The target is a bacterial protein annotated as a CARD domain-containing protein. Its site is mostly helical, a leucine-rich patch bordered by polar and charged side chains. The binder is a 125-residue nanobody.

Target sequence: MASIRRLKKDINYLTDEIVQHGLLINLLYQDVEDKVKDILETALEDRKELMQRVCAKKQTKGVYKQIRKDLIEKVDSSFEKLAELTK

Starting binder: QVQLVESGGGSVQAGGSLRLSCAASGNNFNAYVMGWFRQGPGKEREGVASISLSGGSTYYTDSVKGRFTISQDNAKNTIYLQMNSLKPEDTAMYFCAGLRVFEYDGRVSMRILYWGRGTQVTVSS

Predicted starting complex, target first:
Amino acid sequence: MASIRRLKKDINYLTDEIVQHGLLINLLYQDVEDKVKDILETALEDRKELMQRVCAKKQTKGVYKQIRKDLIEKVDSSFEKLAELTK
Amino acid sequence: QVQLVESGGGSVQAGGSLRLSCAASGNNFNAYVMGWFRQGPGKEREGVASISLSGGSTYYTDSVKGRFTISQDNAKNTIYLQMNSLKPEDTAMYFCAGLRVFEYDGRVSMRILYWGRGTQVTVSS
């Protein structure tokens, strides 16, 4: 299904963006390395959980819409945390 | 193995411009992010700017923001640093570096795998 493929792509793409942004910050600011590490580990765990839900054998009506909502909320939270490290 | 080679350094008067290049050569180049660092006389090495090799996103430290631009040429495995409005405090040895992330059992480790030898930038008043 095209919408399921798009959702998997978005999960991976947005997670990669969080990771890349954290690496950009960590390369230049060694004193926040532990905080960046925590944010990235949360983002990678979030990706794992979202992908497990996408690939589950039993699916309910509207589940993909809810997964996309959760993806956006988790991504926004991670970027906000990264932005706070540079203030 | 992978070698990072900086070029484009030199001497310039305050207000001038220089463009640095850092070319990656060799097999198995696998950095996720590259960046520029500098070390001035008697100072610790500090970060300057970084770039994501996959998407081109950038980050700058406050001291160079608005004056320096990092960029890449993916076809040449090369990053650049355009340095404008140079000040005497920009005088330093400039190094490029490449960073990779390692993930093990839900844990993240970030490691700089590659360093260049540096290129000298001298800004006279």

Residues are numbered sequentially along each chain, not by an antibody scheme, and all mutations are in the binder. Every structure and binding effect here is computed rather than measured.

## Mutant 1

How is the Y32S, S50K, Y59H mutant predicted to bind compared with the starting design?

Result: Far more weakly, with no reliable pose. Originally, binder Tyr32 touches target Leu23, while Ser50 and Tyr59 in CDR2 lie against target Leu24 and Leu28. A charged lysine may suit those leucines poorly, but its effect is not isolated.

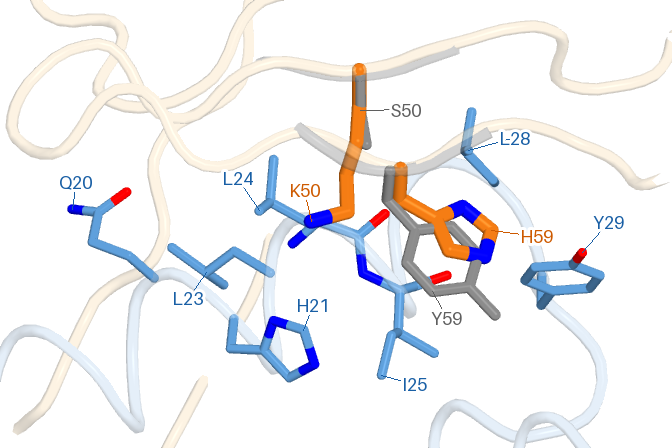
Y59H and S50K overlaid on the earlier pose near target Leu24 and Leu28, with old side chains gray, new ones orange and target residues blue. The close-ups each come from a single predicted structure, whose polar contacts are dashed; only those that persist from model to model count as bonds in the text.

## Mutant 2

Could V108Y cost the binder some of its grip?

Result: Yes, the predicted grip loosens greatly. Val108 in CDR3 nestles against target Leu40 and Glu41, and its backbone hydrogen-bonds to the latter. Tyrosine yields no trustworthy pose, perhaps because its ring cannot fit where the backbone comes so close.

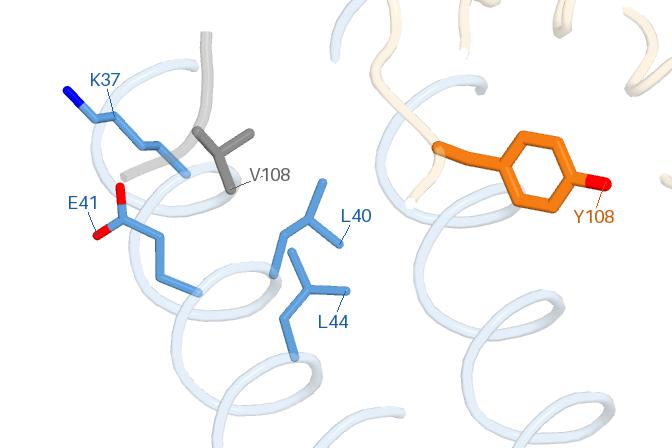
V108Y overlaid on the earlier pose near target Leu40 and Glu41.

## Mutant 3

Does the R107K, I112T mutant bind more tightly than the running best?

Result: Yes, more tightly in the prediction, and both mutations are kept. Arg107 in CDR3 sits near the like charge of target Lys37, whereas lysine only grazes target Glu41, possibly easing repulsion. Binder Thr112 gives up isoleucine's contact with target Leu27. Meanwhile, CDR2 gains hydrogen bonds to target Gln20 and His21.

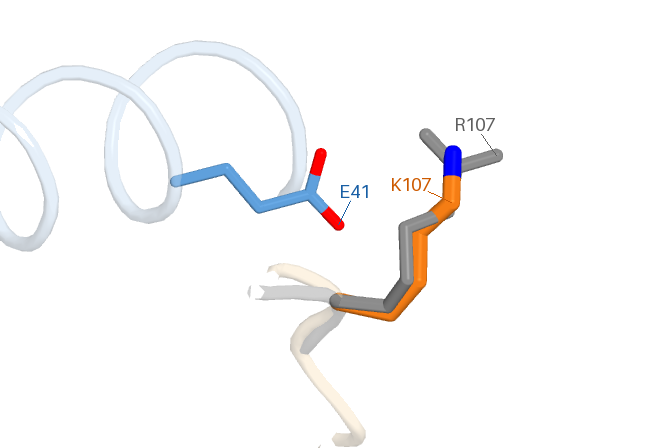
R107K beside target Glu41.

## Mutant 4

Compared with the running best, does the S52D, R100W version have improved binding?

Result: No, predicted binding declines sharply, and the pose is uncertain. Ser52 in CDR2 hydrogen-bonds to target Gln20, while Arg100 in CDR3 only brushes target Leu23. Either the new negative charge or the bulky tryptophan could be responsible.

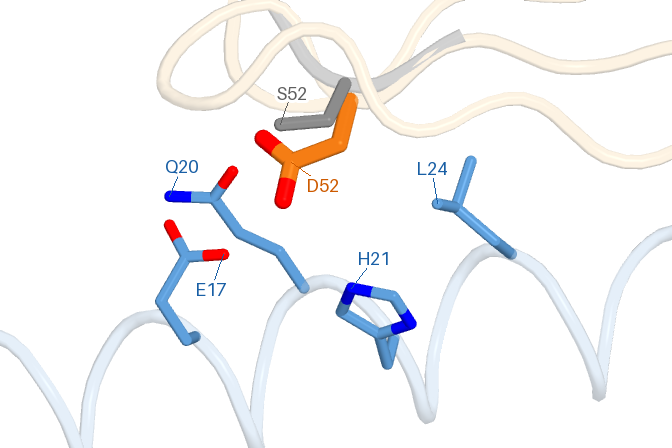
S52D overlaid on the earlier pose near target Glu17 and Gln20.

## Mutant 5

Do S52T and G106N impair binding?

Result: Yes, modelled binding is impaired. Binder Thr52 trades the hydrogen bond to target Gln20 for packing against Gln20 and Leu24. In CDR3, Asn106 hydrogen-bonds to target Glu45, where glycine merely skims Glu41. Further contacts appear elsewhere, so the contacts do not readily explain the decline.

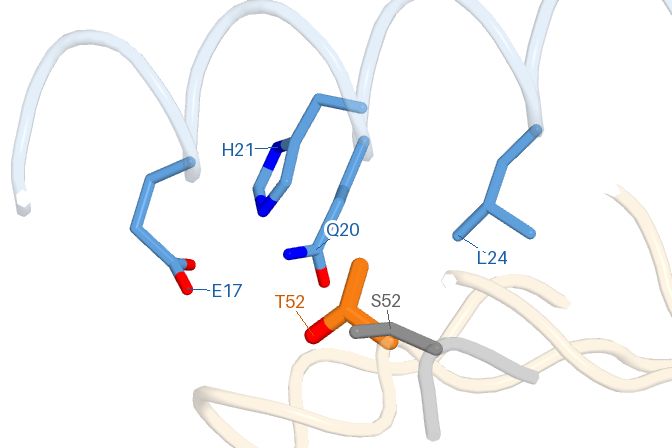
S52T beside target Gln20 and Leu24.

## Mutant 6

Do V33F and Y59N weaken or strengthen binding?

Result: They are predicted to weaken it greatly, leaving no dependable pose. Val33 in CDR1 rests on target Leu23 and Leu24, and binder Tyr59 covers target His21, Leu24, Ile25 and Leu28. Phenylalanine may crowd the first spot, and asparagine may be too small and polar for the second.

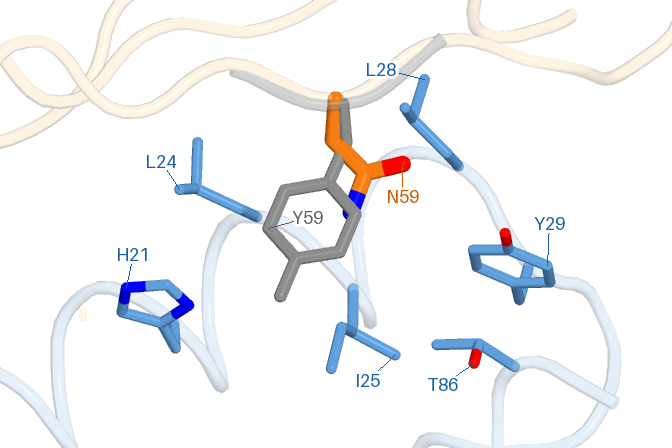
Y59N overlaid on the earlier pose near target His21, Leu24 and Leu28.

## Mutant 7

How does the V101Y mutant bind compared with the running best?

Result: It is predicted to bind far more tightly and becomes the running best. Tyr101 in CDR3 meets target Val19 and Leu23 just as valine does, but its ring plausibly covers this hydrophobic surface more fully. Binder Val33 gains contact with target Leu27, and binder Ser50 bonds to the backbone of target Leu24, although the CDR2 hydrogen bonds gained in mutant 3 disappear.

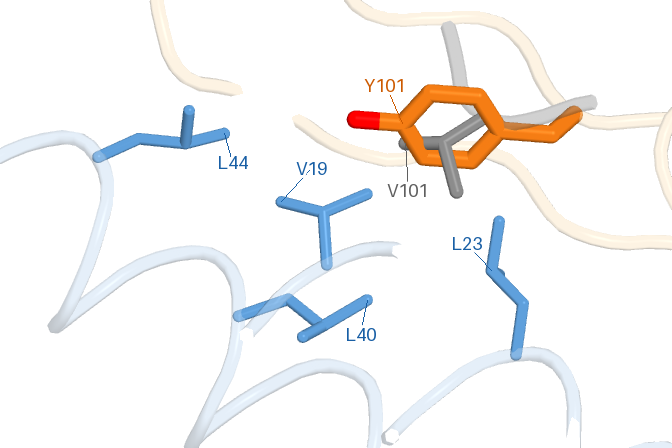
V101Y beside target Val19 and Leu23.

## Mutant 8

Could S50D and S57A cost the binder some grip?

Result: No, the expected grip stays about as before, and neither is kept. Binder Asp50 still touches target Leu24 and Leu28 but loses serine's bond to the target backbone. Ala57 in CDR2 leans on target Gln20 instead of hydrogen-bonding to it. Neither bond appears essential.

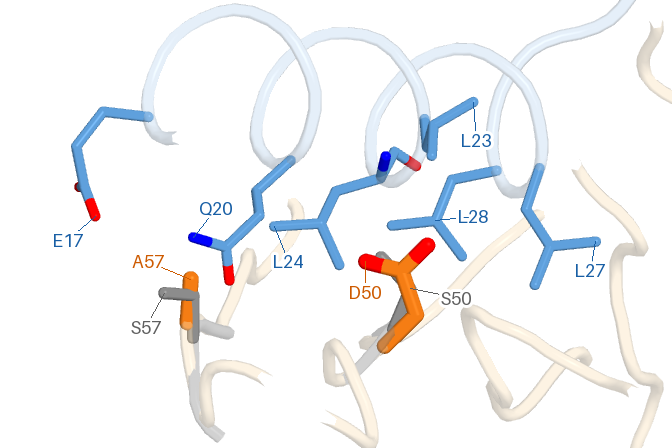
S50D and S57A near target Gln20, Leu24 and Leu28.

## Mutant 9

Does the S52Y, S109D mutant bind more tightly than the running best?

Result: No, about as tightly in the model, so the running best stands. Binder Tyr52 lies against target Gln20, and this packing may offset the lost serine hydrogen bond. Position 109 in CDR3 makes no lasting contact with either side chain.

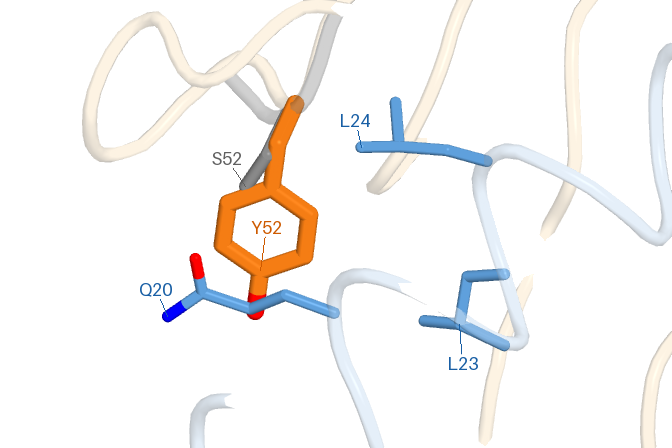
S52Y beside target Gln20.

## Mutant 10

Does Y59H improve on the running best?

Result: No, predicted binding is on a par, and tyrosine stays. Binder His59 keeps contact with target Leu24, Leu28 and Tyr29, adding a hydrogen bond to the last while losing His21 and Ile25. A smaller ring seems adequate here, which suggests that the other mutations drive the loss in mutant 1, though the background differs.

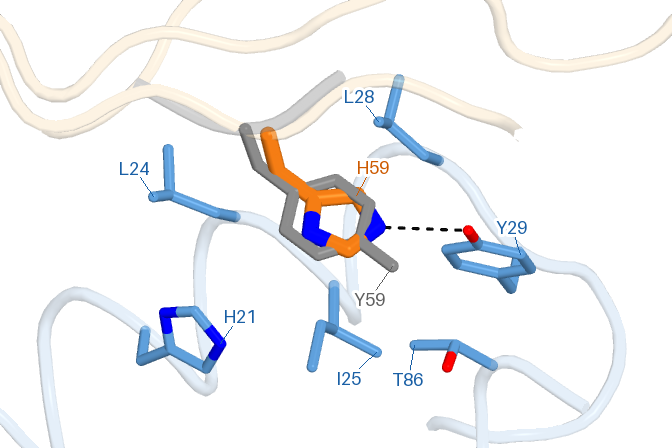
Y59H beside target Leu24, Leu28 and Tyr29.

## Mutant 11

Do S52Y, M110I and L113V impair binding?

Result: No, they improve computed binding, and all three are carried forward. Binder Tyr52 again swaps a hydrogen bond for packing on target Gln20. Ile110 in CDR3 holds target Leu23 and Asn26 but gives up methionine's reach to Glu33, Val36 and Lys37. Binder Leu99 gains contact with target Asn26, while position 113 stays off the interface. Compact isoleucine may seat the loop better, but no mutant tests it alone.

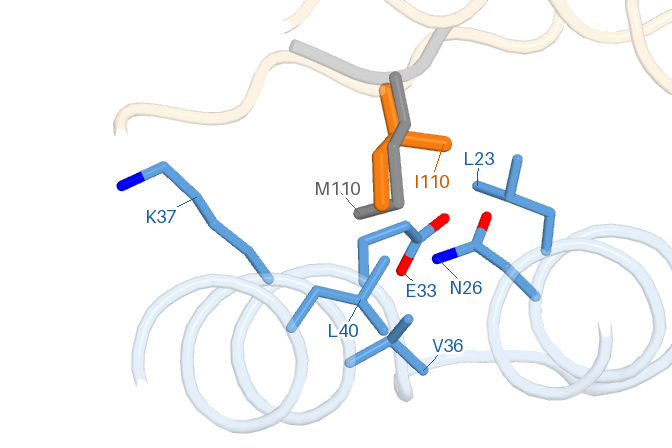
M110I beside target Leu23, Asn26 and Val36.

## Mutant 12

Do S57I and E103R weaken or strengthen binding?

Result: They weaken predicted binding severely, and no convincing pose emerges. Binder Ser57 hydrogen-bonds to target Gln20, and Glu103 in CDR3 rests on target Leu44. Since mutant 8 tolerates losing that bond, isoleucine's bulk or the charge reversal is the likelier cause.

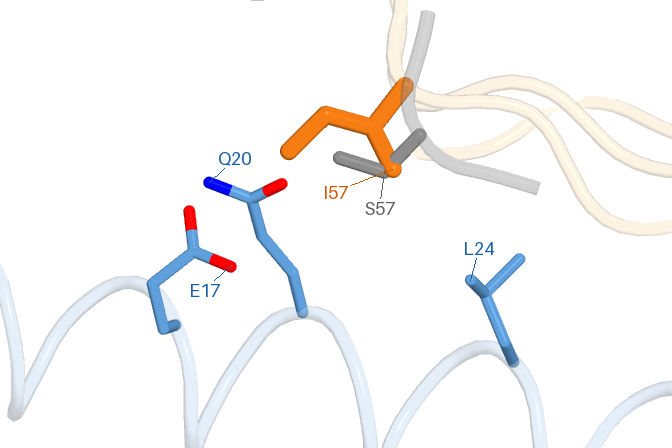
S57I near target Glu17, Gln20 and Leu24.

## Mutant 13

How does the V108T mutant bind compared with the running best?

Result: It is expected to bind far more weakly, without a settled pose. Binder Val108 now touches target Lys37, Leu40 and Glu41. Threonine has nearly the same shape but replaces a methyl with a hydroxyl, so this spot appears to need nonpolar character as well as modest size.

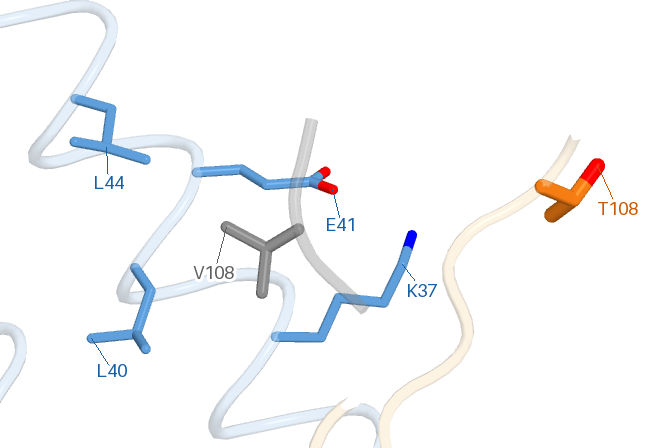
V108T overlaid on the earlier pose near target Lys37, Leu40 and Glu41.

## Mutant 14

Could V33L and V108D cost the binder some grip?

Result: Yes, the modelled grip loosens, and the binder docks differently. Its Leu33 touches target Thr86 instead of the leucine patch, and its Asp108 forms a salt bridge with target Arg6. Aspartate would probably be unwelcome in valine's old place beside target Glu41, and the new bridge apparently does not compensate.

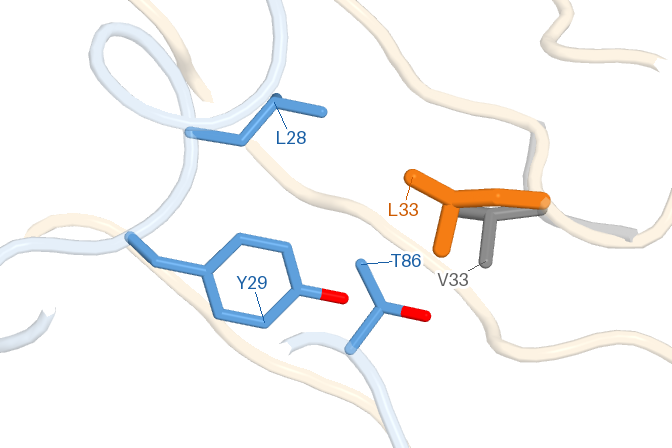
V33L near target Leu28, Tyr29 and Thr86, with the old binder overlaid on the new pose.

## Mutant 15

Does the I51V, T58I, V108E mutant bind more tightly than the running best?

Result: No, it is predicted to bind far less tightly, in a different pose. CDR2 positions 51 and 58 lose their faint contact with target Leu24. Binder Glu108 abandons valine's contacts and only grazes target Arg6. Earlier mutants make position 108 the main suspect.

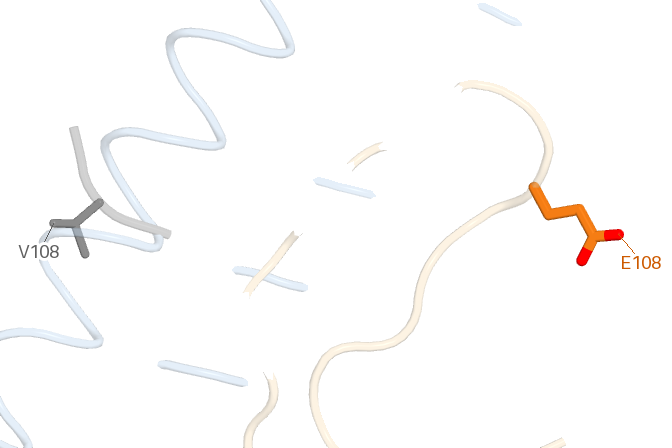
V108E with the old binder overlaid on the new pose and no target residue near enough to draw.

## Mutant 16

Compared with the running best, does the L99Y, G106L version have improved binding?

Result: No, computed binding declines. Tyr99 in CDR3 keeps target Leu23 and Leu27 and bonds to the Leu23 backbone, but loses Asn26. Binder Leu106 presses on target Leu44, which glycine only skims. Binder Glu103 gains a salt bridge to target Arg47, while binder Val108 loses target Lys37. The larger side chains may shift the loop unfavorably.

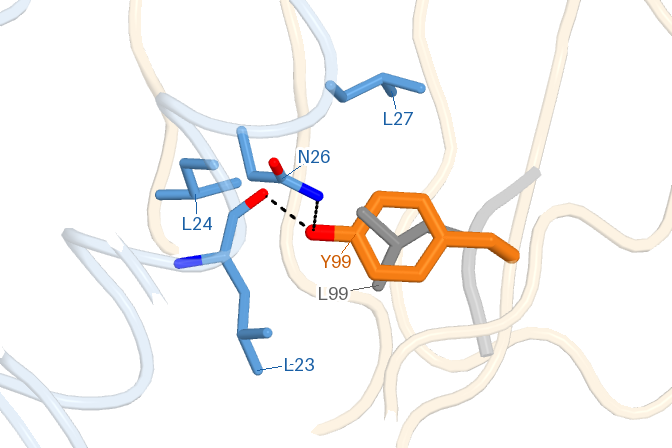
L99Y beside target Leu23, Asn26 and Leu27.

## Mutant 17

Do Y32W, G106K and V108Y impair binding?

Result: Yes, predicted binding is badly impaired, with no credible pose. Beforehand, binder Tyr32 only brushes target Leu23, and binder Gly106 only brushes target Glu41 and Leu44. V108Y removes the closely packed valine and is damaging alone in mutant 2, so it could explain this loss.

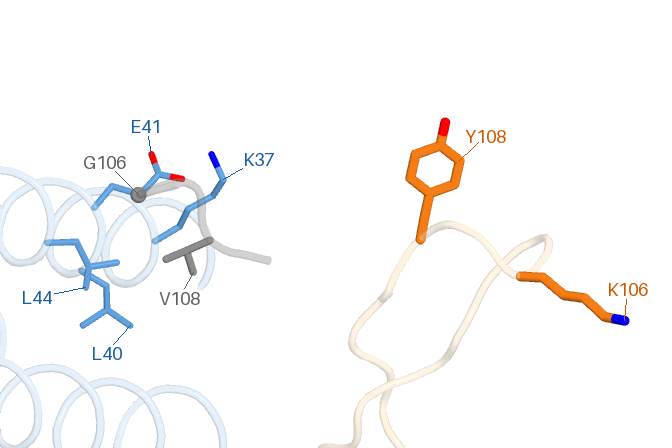
V108Y and G106K overlaid on the earlier pose near target Leu40, Glu41 and Leu44.

## Mutant 18

Do Y52S, D105G and T112I weaken or strengthen binding?

Result: They weaken it in the prediction. Binder Ser52 regains its hydrogen bond to target Gln20, binder Ile112 again meets target Leu27, and Gly105 in CDR3 loses aspartate's slight touch on target Lys48. Elsewhere, binder Arg45 and Tyr59 let go of target Gln30 and Tyr29, respectively, which may outweigh the restored contacts.

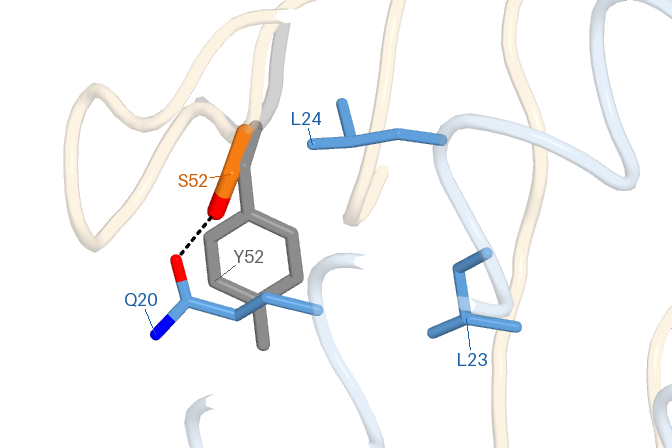
Y52S beside target Gln20, Leu23 and Leu24.

## The final design

The overall best is mutant 11, carrying S52Y, V101Y, R107K, M110I, I112T and L113V. It has a confidently modelled interface and is predicted to bind far better than the starting design.

Final binder: QVQLVESGGGSVQAGGSLRLSCAASGNNFNAYVMGWFRQGPGKEREGVASIYLSGGSTYYTDSVKGRFTISQDNAKNTIYLQMNSLKPEDTAMYFCAGLRYFEYDGKVSIRTVYWGRGTQVTVSS

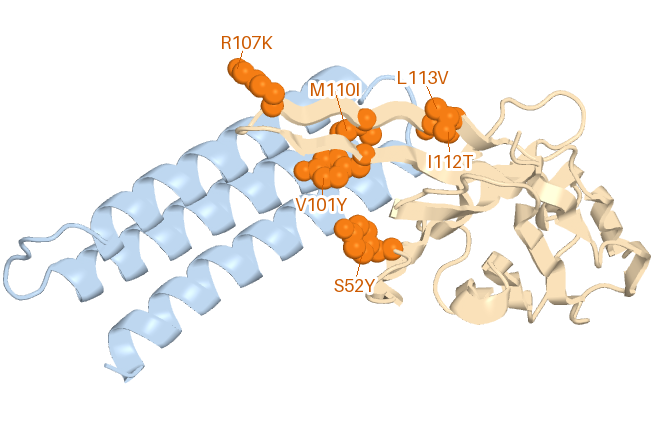
The whole final complex, with the target pale blue, the binder pale orange and side chains that differ from the start as orange spheres.

The predictions favor a binder that covers target Leu23, Leu24, Leu27 and Leu28 with hydrophobic side chains, here Val33, Phe37, Leu99 and Ile110, together with a ring at position 59, either tyrosine or histidine. The clearest single gain is tyrosine at binder position 101, over target Val19 and Leu23. The clearest constraint is the small, nonpolar Val108, set against target Lys37, Leu40 and Glu41. CDR2 is more forgiving: position 52 accepts serine or tyrosine, and the hydrogen bonds from positions 50 and 57 seem dispensable.

The predictions argue against aromatic, polar or acidic replacements at binder position 108. With less certainty, because those mutations come in combinations, they also discourage added bulk at 33, 57, 99 and 106, aspartate at 52 and a positive charge at 50 or 103. Against this target, they favor well-fitted nonpolar packing over extra hydrogen bonds or salt bridges.